Substitutions in a minibinder against an FHA domain-containing protein

The target is an FHA domain-containing protein from Planctomycetota.

Target sequence: MIRITLLENDREVPREFPADVVTVGRSSENALEIKESSISRLHCEIAFVGGKAMLINHAKTNGTLVNGKLVGEAMLKAGDEILIGRVKLRFDGASEGAVPPAVGKGGAGGSGTRKKALHRRRRD

Starting binder sequence: SIRLLRRIIRILSKLGSVELYLEYMRRIREFREEKGLGDDDEDNPEYVKFYKRILKEVEAKLAQ

Predicted structure:
Amino acid sequence: MIRITLLENDREVPREFPADVVTVGRSSENALEIKESSISRLHCEIAFVGGKAMLINHAKTNGTLVNGKLVGEAMLKAGDEILIGRVKLRFDGASEGAVPPAVGKGGAGGSGTRKKALHRRRRD
Amino acid sequence: SIRLLRRIIRILSKLGSVELYLEYMRRIREFREEKGLGDDDEDNPEYVKFYKRILKEVEAKLAQ
């Protein structure tokens, strides 16, 4: 589980990825697609490896800043700010998604989970 | 292609070694710099050949 928040103007758009790798870029082949001309087709990646969150820059033109510092690679901690082109993100954390208390709750709880359904829509 | 790179990273994540992950990412970065390939060259045949070689290496490590 990798959690990233897009910081847009006055809004925060939290995203959750049930994966150990999130590629970020303008291309639709990325896990996090951002249609913004100031970022590369494959700009950077965030991976959870060996219990650690890592950022790898892939962009040549604009680069990737972590907390205002240009990086080729960096270890991430919750609260770190990431700037790619004109787009700002916040890394919110990563974890093993290993606890299966979610007994088939996915988006499919057709009875009684209306509150979650409303919050789910705000991410689209 | 981005898909080849994502496959490589997924396997590296499964191997669980930060050292291996960083080692392979440095090799990829060095290859990109040596060839002078830009941000839009992800489907360049040189990338595809290199990524396929890396993929075979990491798949072999996973099979151990």

All structures and outcomes here come from a prediction model, and real binding may differ.

The first round tested M25Y, which ranked better than the starting design. Met25, in the binder's second helix, had rested against the target's Ile56. Tyrosine kept that contact, reached the target's Gly72 and Glu73, and hydrogen-bonded to the backbone of Asn57 and Gly72. A ring tipped with a hydroxyl seemed well suited to a hydrophobic patch bordered by accessible backbone. This variant became the working design.

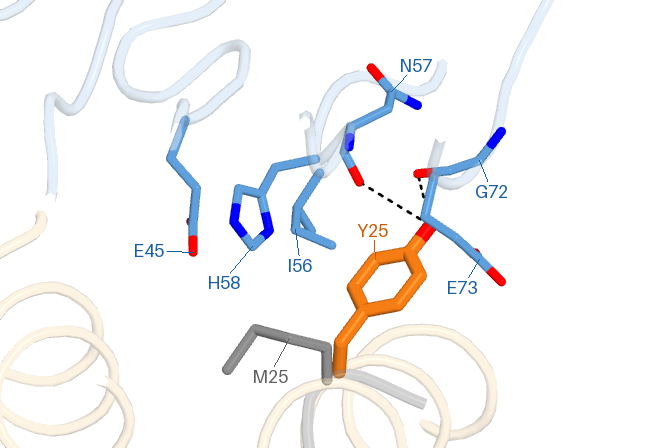
M25Y, with the old side chain in gray, the new one in orange and target residues, including Ile56, Asn57, Gly72 and Glu73, in blue. Dashes in these pictures mark polar contacts in a single prediction; the text counts only contacts that most of the models share.

In round two, R6N was strongly disfavored by the calculation. Arg6, in the binder's first helix, had lain against the target's Glu29 and hydrogen-bonded to its backbone. Asparagine, probably too short to do the same, only grazed Glu29 and Thr23. Other contacts also disappeared, including the backbone hydrogen bond from binder Ile2 to target Glu29. Arg6 was kept.

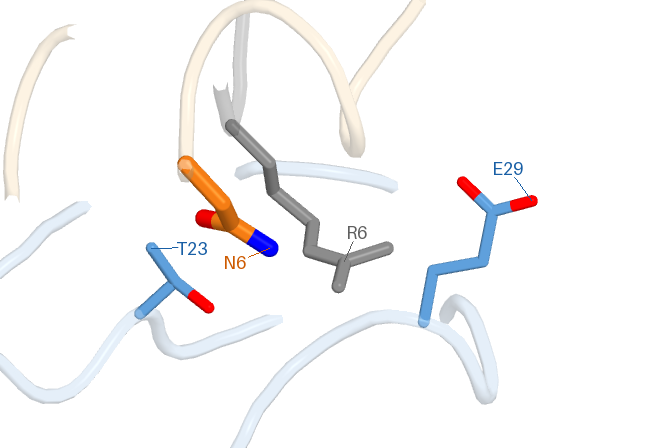
R6N beside the target's Thr23 and Glu29.

Round three combined I2M+Y25F+R26Y, and the result ranked far worse. Met2, near the binder's N-terminus, made the same contacts as isoleucine with the target's Glu29 and Leu42. Phe25 touched target Ile56 and His58 but lost the tyrosine's hydrogen bonds. In the second helix, Tyr26 replaced a salt bridge to target Glu73 with a hydrogen bond and packing. Farther away, binder Asp39 lost its hydrogen bonds to target Thr61. The decline could not be assigned to any one substitution, and all three were dropped.

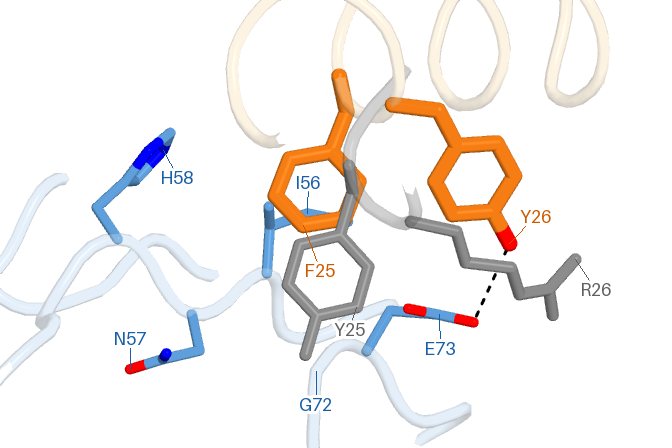
Y25F+R26Y with the target's Ile56, Asn57, His58, Gly72 and Glu73.

D43W, in round four, made the binder much less likely to bind, by the model. Asp43, in the loop after the second helix, had only brushed the target's Arg41, and tryptophan found no lasting partner. Binder Asp40 lost its hydrogen bond to the Arg41 backbone, while Tyr21 and Tyr25 lost some packing. A bulky aromatic group may have disturbed this acidic binder loop, so the aspartate stayed.

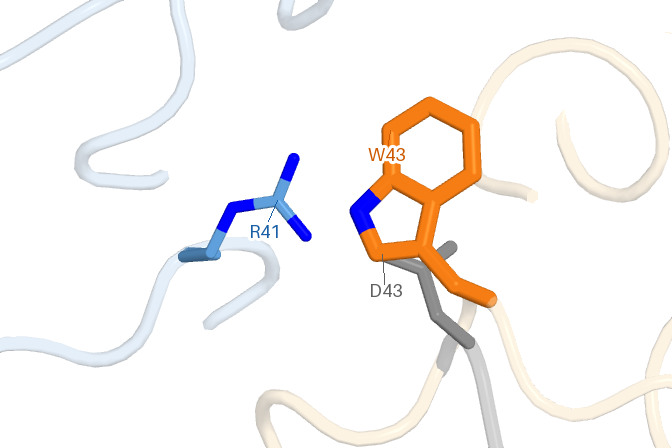
D43W near the target's Arg41.

Round five tried R6K, which was inferior by the score. Lysine preserved the positive charge, the packing against the target's Glu29 and the hydrogen bond to its backbone, so the contacts did not explain the decline. It was a smaller decline than with asparagine, suggesting that length and charge helped but that arginine's broad guanidinium group fitted best. Arginine was again retained.

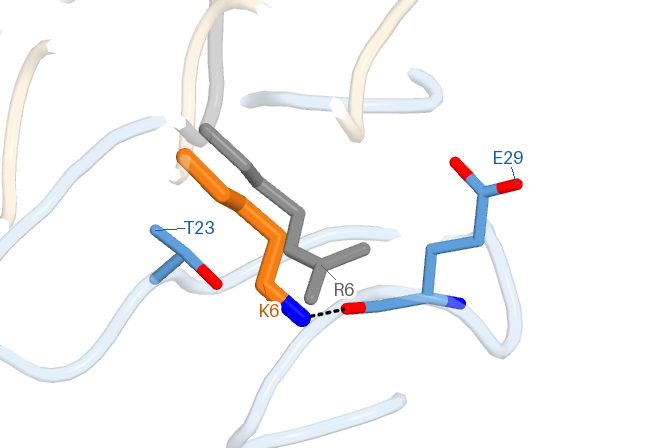
R6K with the target's Thr23 and Glu29.

In round six, S13A was predicted to be beneficial. Both serine and alanine, at this position in the first helix, made only glancing contact with the target's Asp20, Val21 and Val49. No contact was gained, and binder Tyr21 lost its packing against target Glu45. The benefit may instead have come from alanine's stronger preference for a helix. S13A joined the working design.

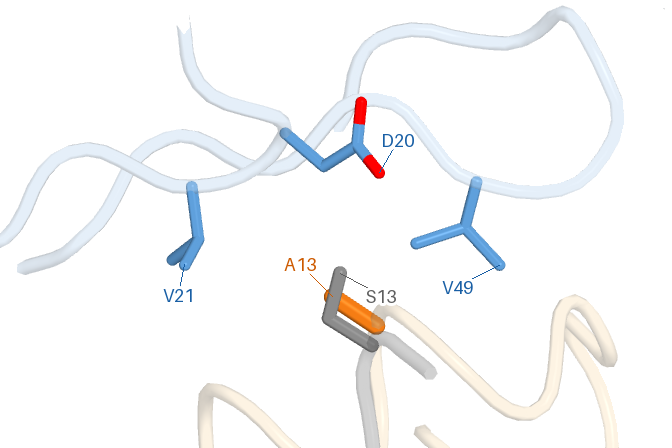
S13A facing the target's Asp20, Val21 and Val49.

Round seven introduced E33D, which was predicted to be neutral. Glu33, in the second helix, had no persistent partner on the target. The shorter aspartate formed a salt bridge with the target's Lys60, and binder Arg32 also settled against that lysine. Salt bridges near the surface often bring little net gain, because both charges are already well solvated by water. The working design was left unchanged.

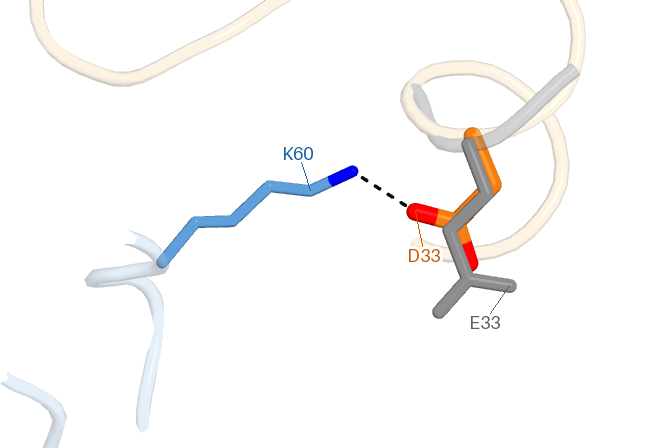
E33D and the target's Lys60.

The substitution in round eight, E42M, ranked worse. Glu42, in the binder's acidic loop, had formed a salt bridge with the target's Arg41. Methionine lay against the target's Arg41 and Leu42 but could not pair with the charge, and binder Tyr25 lost contact with target Glu73. The added hydrophobic contact apparently did not repay these losses, and the glutamate was kept.

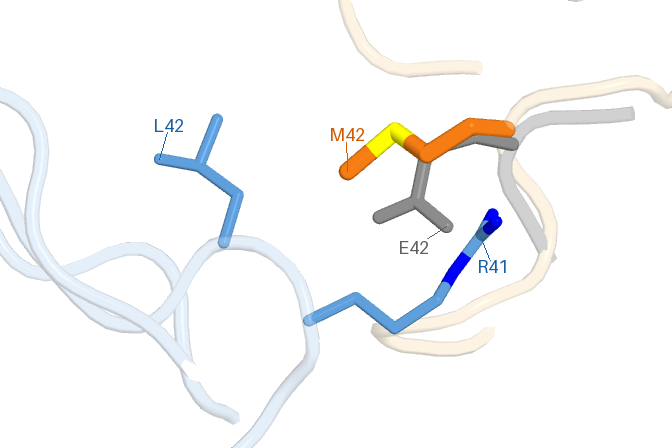
E42M next to the target's Arg41 and Leu42.

E46A left the ranking about the same in round nine. Neither glutamate nor alanine at this position in the third helix engaged the target consistently, which fitted the lack of effect. The substitution was not adopted.

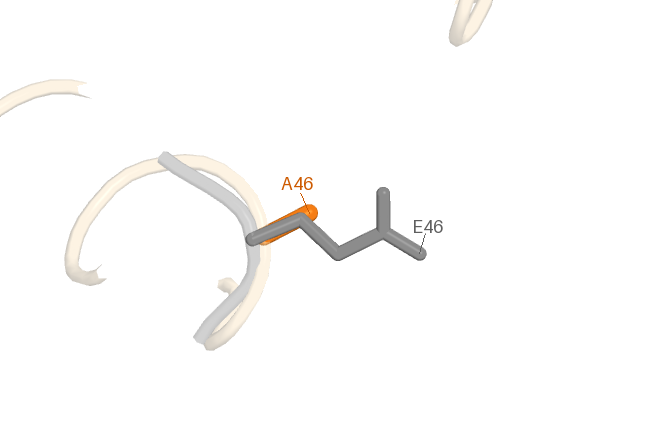
E46A, with no target residue close enough to be drawn.

Round ten tested S17D, which was predicted to be strongly deleterious. Ser17 sat in the turn between the binder's first two helices, and aspartate, like serine, only skimmed the target's Val49. Elsewhere, binder Arg6 gained contact with target Thr23, and binder Asp40 lost a backbone hydrogen bond to target Arg41. The local contacts offered no explanation, though a side chain larger than serine may have fitted the turn poorly. Ser17 remained.

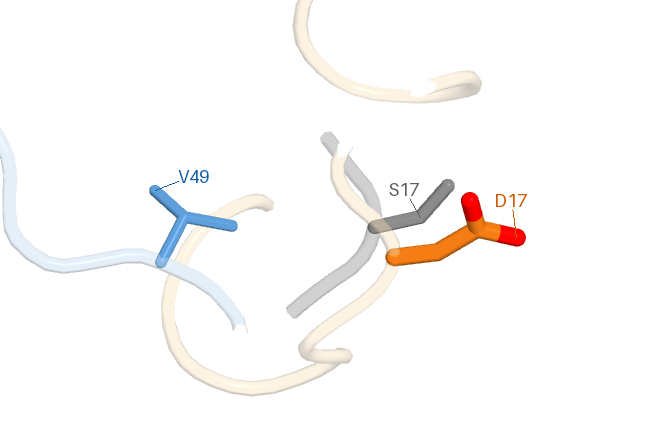
S17D near the target's Val49.

In round eleven, S17N also ranked far worse. Contact with the target's Val49 stayed marginal, but the binder's second helix loosened its hold: Val18 left target Met54, Leu22 left Glu73, and Tyr25 lost its hydrogen bond to the Asn57 backbone. Since asparagine is uncharged, charge alone could not account for both results at position 17. Serine's small size may have helped the turn position that helix, and it was kept.

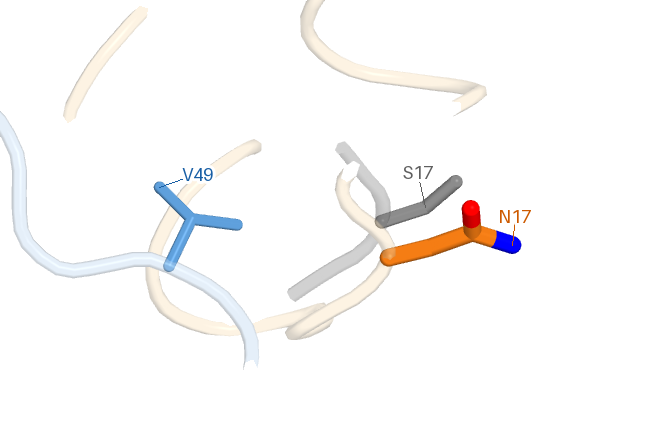
S17N near the target's Val49.

Round twelve took Y25F by itself, and the calculation disfavored it. Phenylalanine still touched the target's Ile56, but met Glu45 and His58 in place of Gly72 and Glu73, and the hydrogen bonds to the Asn57 and Gly72 backbone vanished. A new bond from binder Arg29 to the Gly72 backbone did not make up the difference. Because only the hydroxyl had been removed, that group appeared to anchor the ring, and Tyr25 stayed. The decline was milder than in round three, hinting that I2M, R26Y or both had added to the loss there.

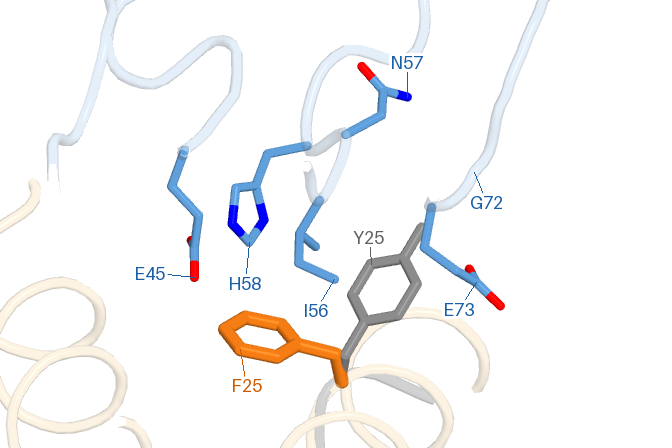
Y25F among the target's Glu45, Ile56, Asn57, His58, Gly72 and Glu73.

With G16S in round thirteen, the model judged binding much less likely. Glycine and serine, in the turn after the first helix, both made only fleeting contact with the target's Val49 and Gly50. Yet binder Ile2 lost its backbone hydrogen bond to target Glu29, and Tyr25 lost packing against target Gly72 and Glu73. Glycine can adopt backbone angles that are costly for other residues, so replacing it may have strained the turn and shifted the helices. The substitution was discarded.

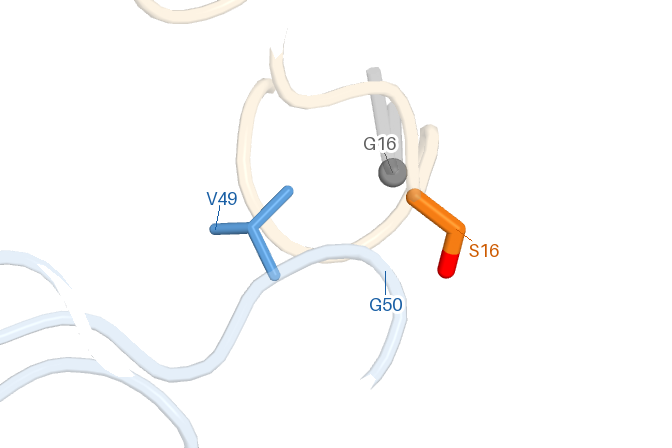
G16S beside the target's Val49 and Gly50.

I2V, tested in round fourteen, was markedly inferior by the score. Valine kept the backbone hydrogen bond to the target's Glu29 and the packing against Glu29 and Leu42, but neighboring binder Arg3 lost its salt bridge to Glu29. The smaller side chain may have seated the N-terminus less snugly, although the contacts only partly explained so large a drop. Ile2 was retained.

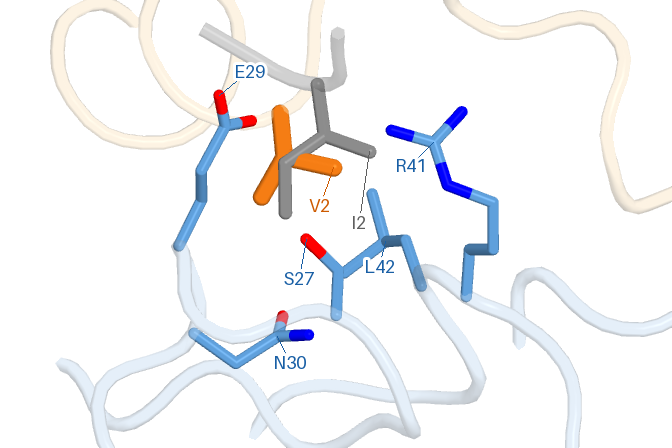
I2V with the target's Ser27, Glu29, Asn30, Arg41 and Leu42.

Round fifteen combined L5I+R29M+E33D and was favored by the calculation. Ile5, in the first helix, touched the target's Leu42 just as leucine had. In the second helix, Arg29 had been only loosely in touch with target Glu73, whereas Met29 lay against target Lys60. Asp33 again formed a salt bridge with that lysine. Binder Arg32 also came against Lys60 despite their like charges, Tyr25 gained packing with target Asn57, and Asp40 lost a backbone hydrogen bond to target Arg41. Surrounding the lysine with a nonpolar side chain and an acid was chemically plausible, but E33D alone had been neutral and the other two were never tested separately. All three entered the working design as a set.

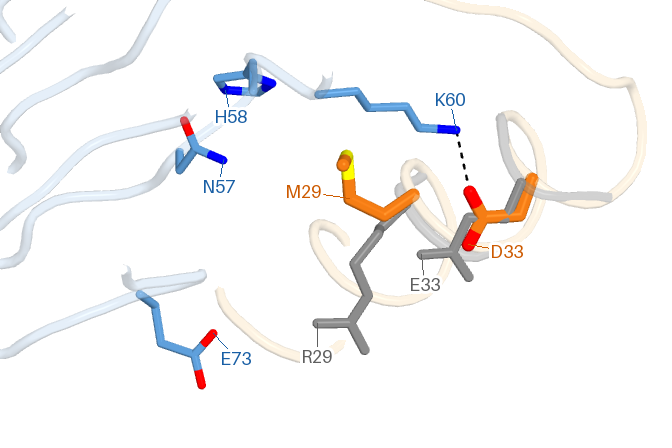
R29M+E33D with the target's Asn57, His58, Lys60 and Glu73.

In round sixteen, I28R ranked about level with the working design. Ile28, in the second helix, had made no regular contact with the target, while arginine reached the target's Glu45 to form a salt bridge. Packing was reshuffled elsewhere: binder Ile2 and Arg6 found new partners, but Arg6 lost packing against target Glu29, Tyr25 against Asn57, and Met29 against Lys60. The gains and losses may have canceled, and the substitution was not kept.

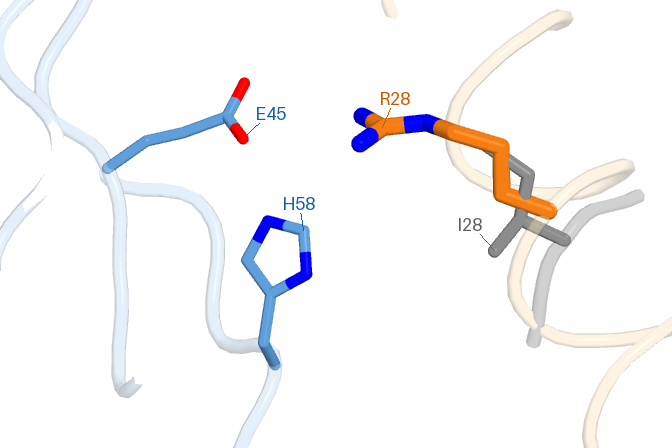
I28R with the target's Glu45 and His58.

Round seventeen tested K35A, which was predicted to be neutral. Lys35, late in the second helix, had no sustained contact with the target, and neither did alanine. The working design stayed as it was.

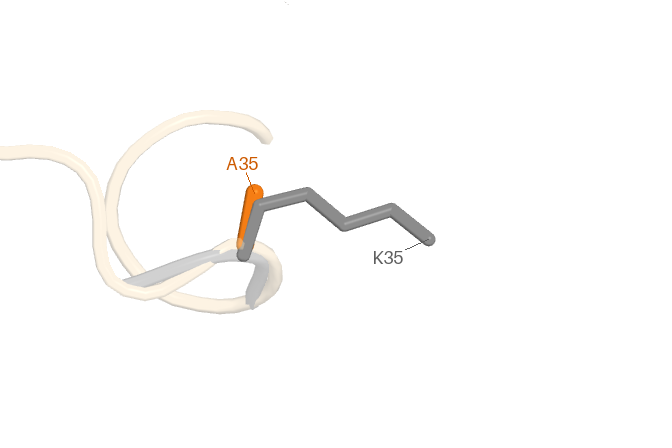
K35A, with no target residue within drawing range.

The best design overall was therefore the one from round fifteen, carrying L5I+S13A+M25Y+R29M+E33D. It ranked far better than the starting design, and its interface was predicted with confidence.

Final binder sequence: SIRLIRRIIRILAKLGSVELYLEYYRRIMEFRDEKGLGDDDEDNPEYVKFYKRILKEVEAKLAQ

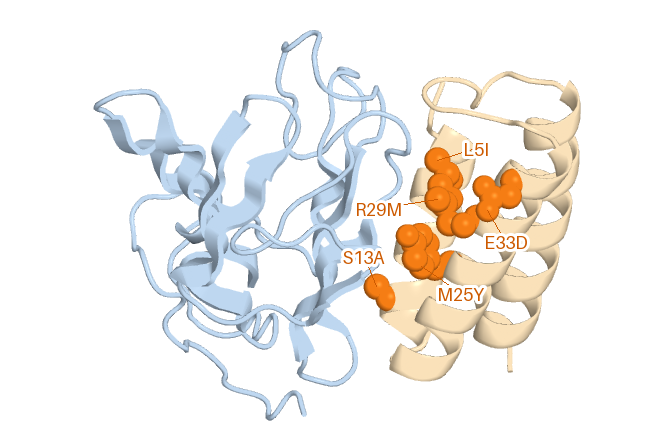
The final complex, with the target in pale blue, the binder in pale orange and side chains that differ from the start as orange spheres.

Against this target, the predictions favored hydrophobic and aromatic side chains across the strand surface. Binder Ile9 covered target Val21, Val18 covered Val49 and Met54, and Tyr21 lay over Ala47, Val49, Met54 and Ile56 while hydrogen-bonding to Glu45, although these three binder positions were never varied. At position 25, tyrosine was preferred to methionine and phenylalanine, probably because it could both touch target Ile56 and bond to the backbone of Asn57 and Gly72. Around the target's Glu29 and Leu42, the model favored isoleucine at binder position 2 and arginine at position 6, with Ile5 adding nonpolar contact.

The target's basic loops were matched mainly by acids. Binder Asp39 hydrogen-bonded to target Ser40, Lys60 and Thr61, Asp40 paired with Arg26, and Glu42 with Arg41, while Met29 and Asp33 flanked Lys60. At the edge of the interface, the predictions favored small residues: Ala13, Gly16 and Ser17. They argued against enlarging the residues of that turn, shortening Ile2 or Arg6, removing the Tyr25 hydroxyl, or placing hydrophobic side chains at binder positions 42 and 43. Adding a lone salt bridge, or trimming a side chain that did not meet the target, brought no predicted gain.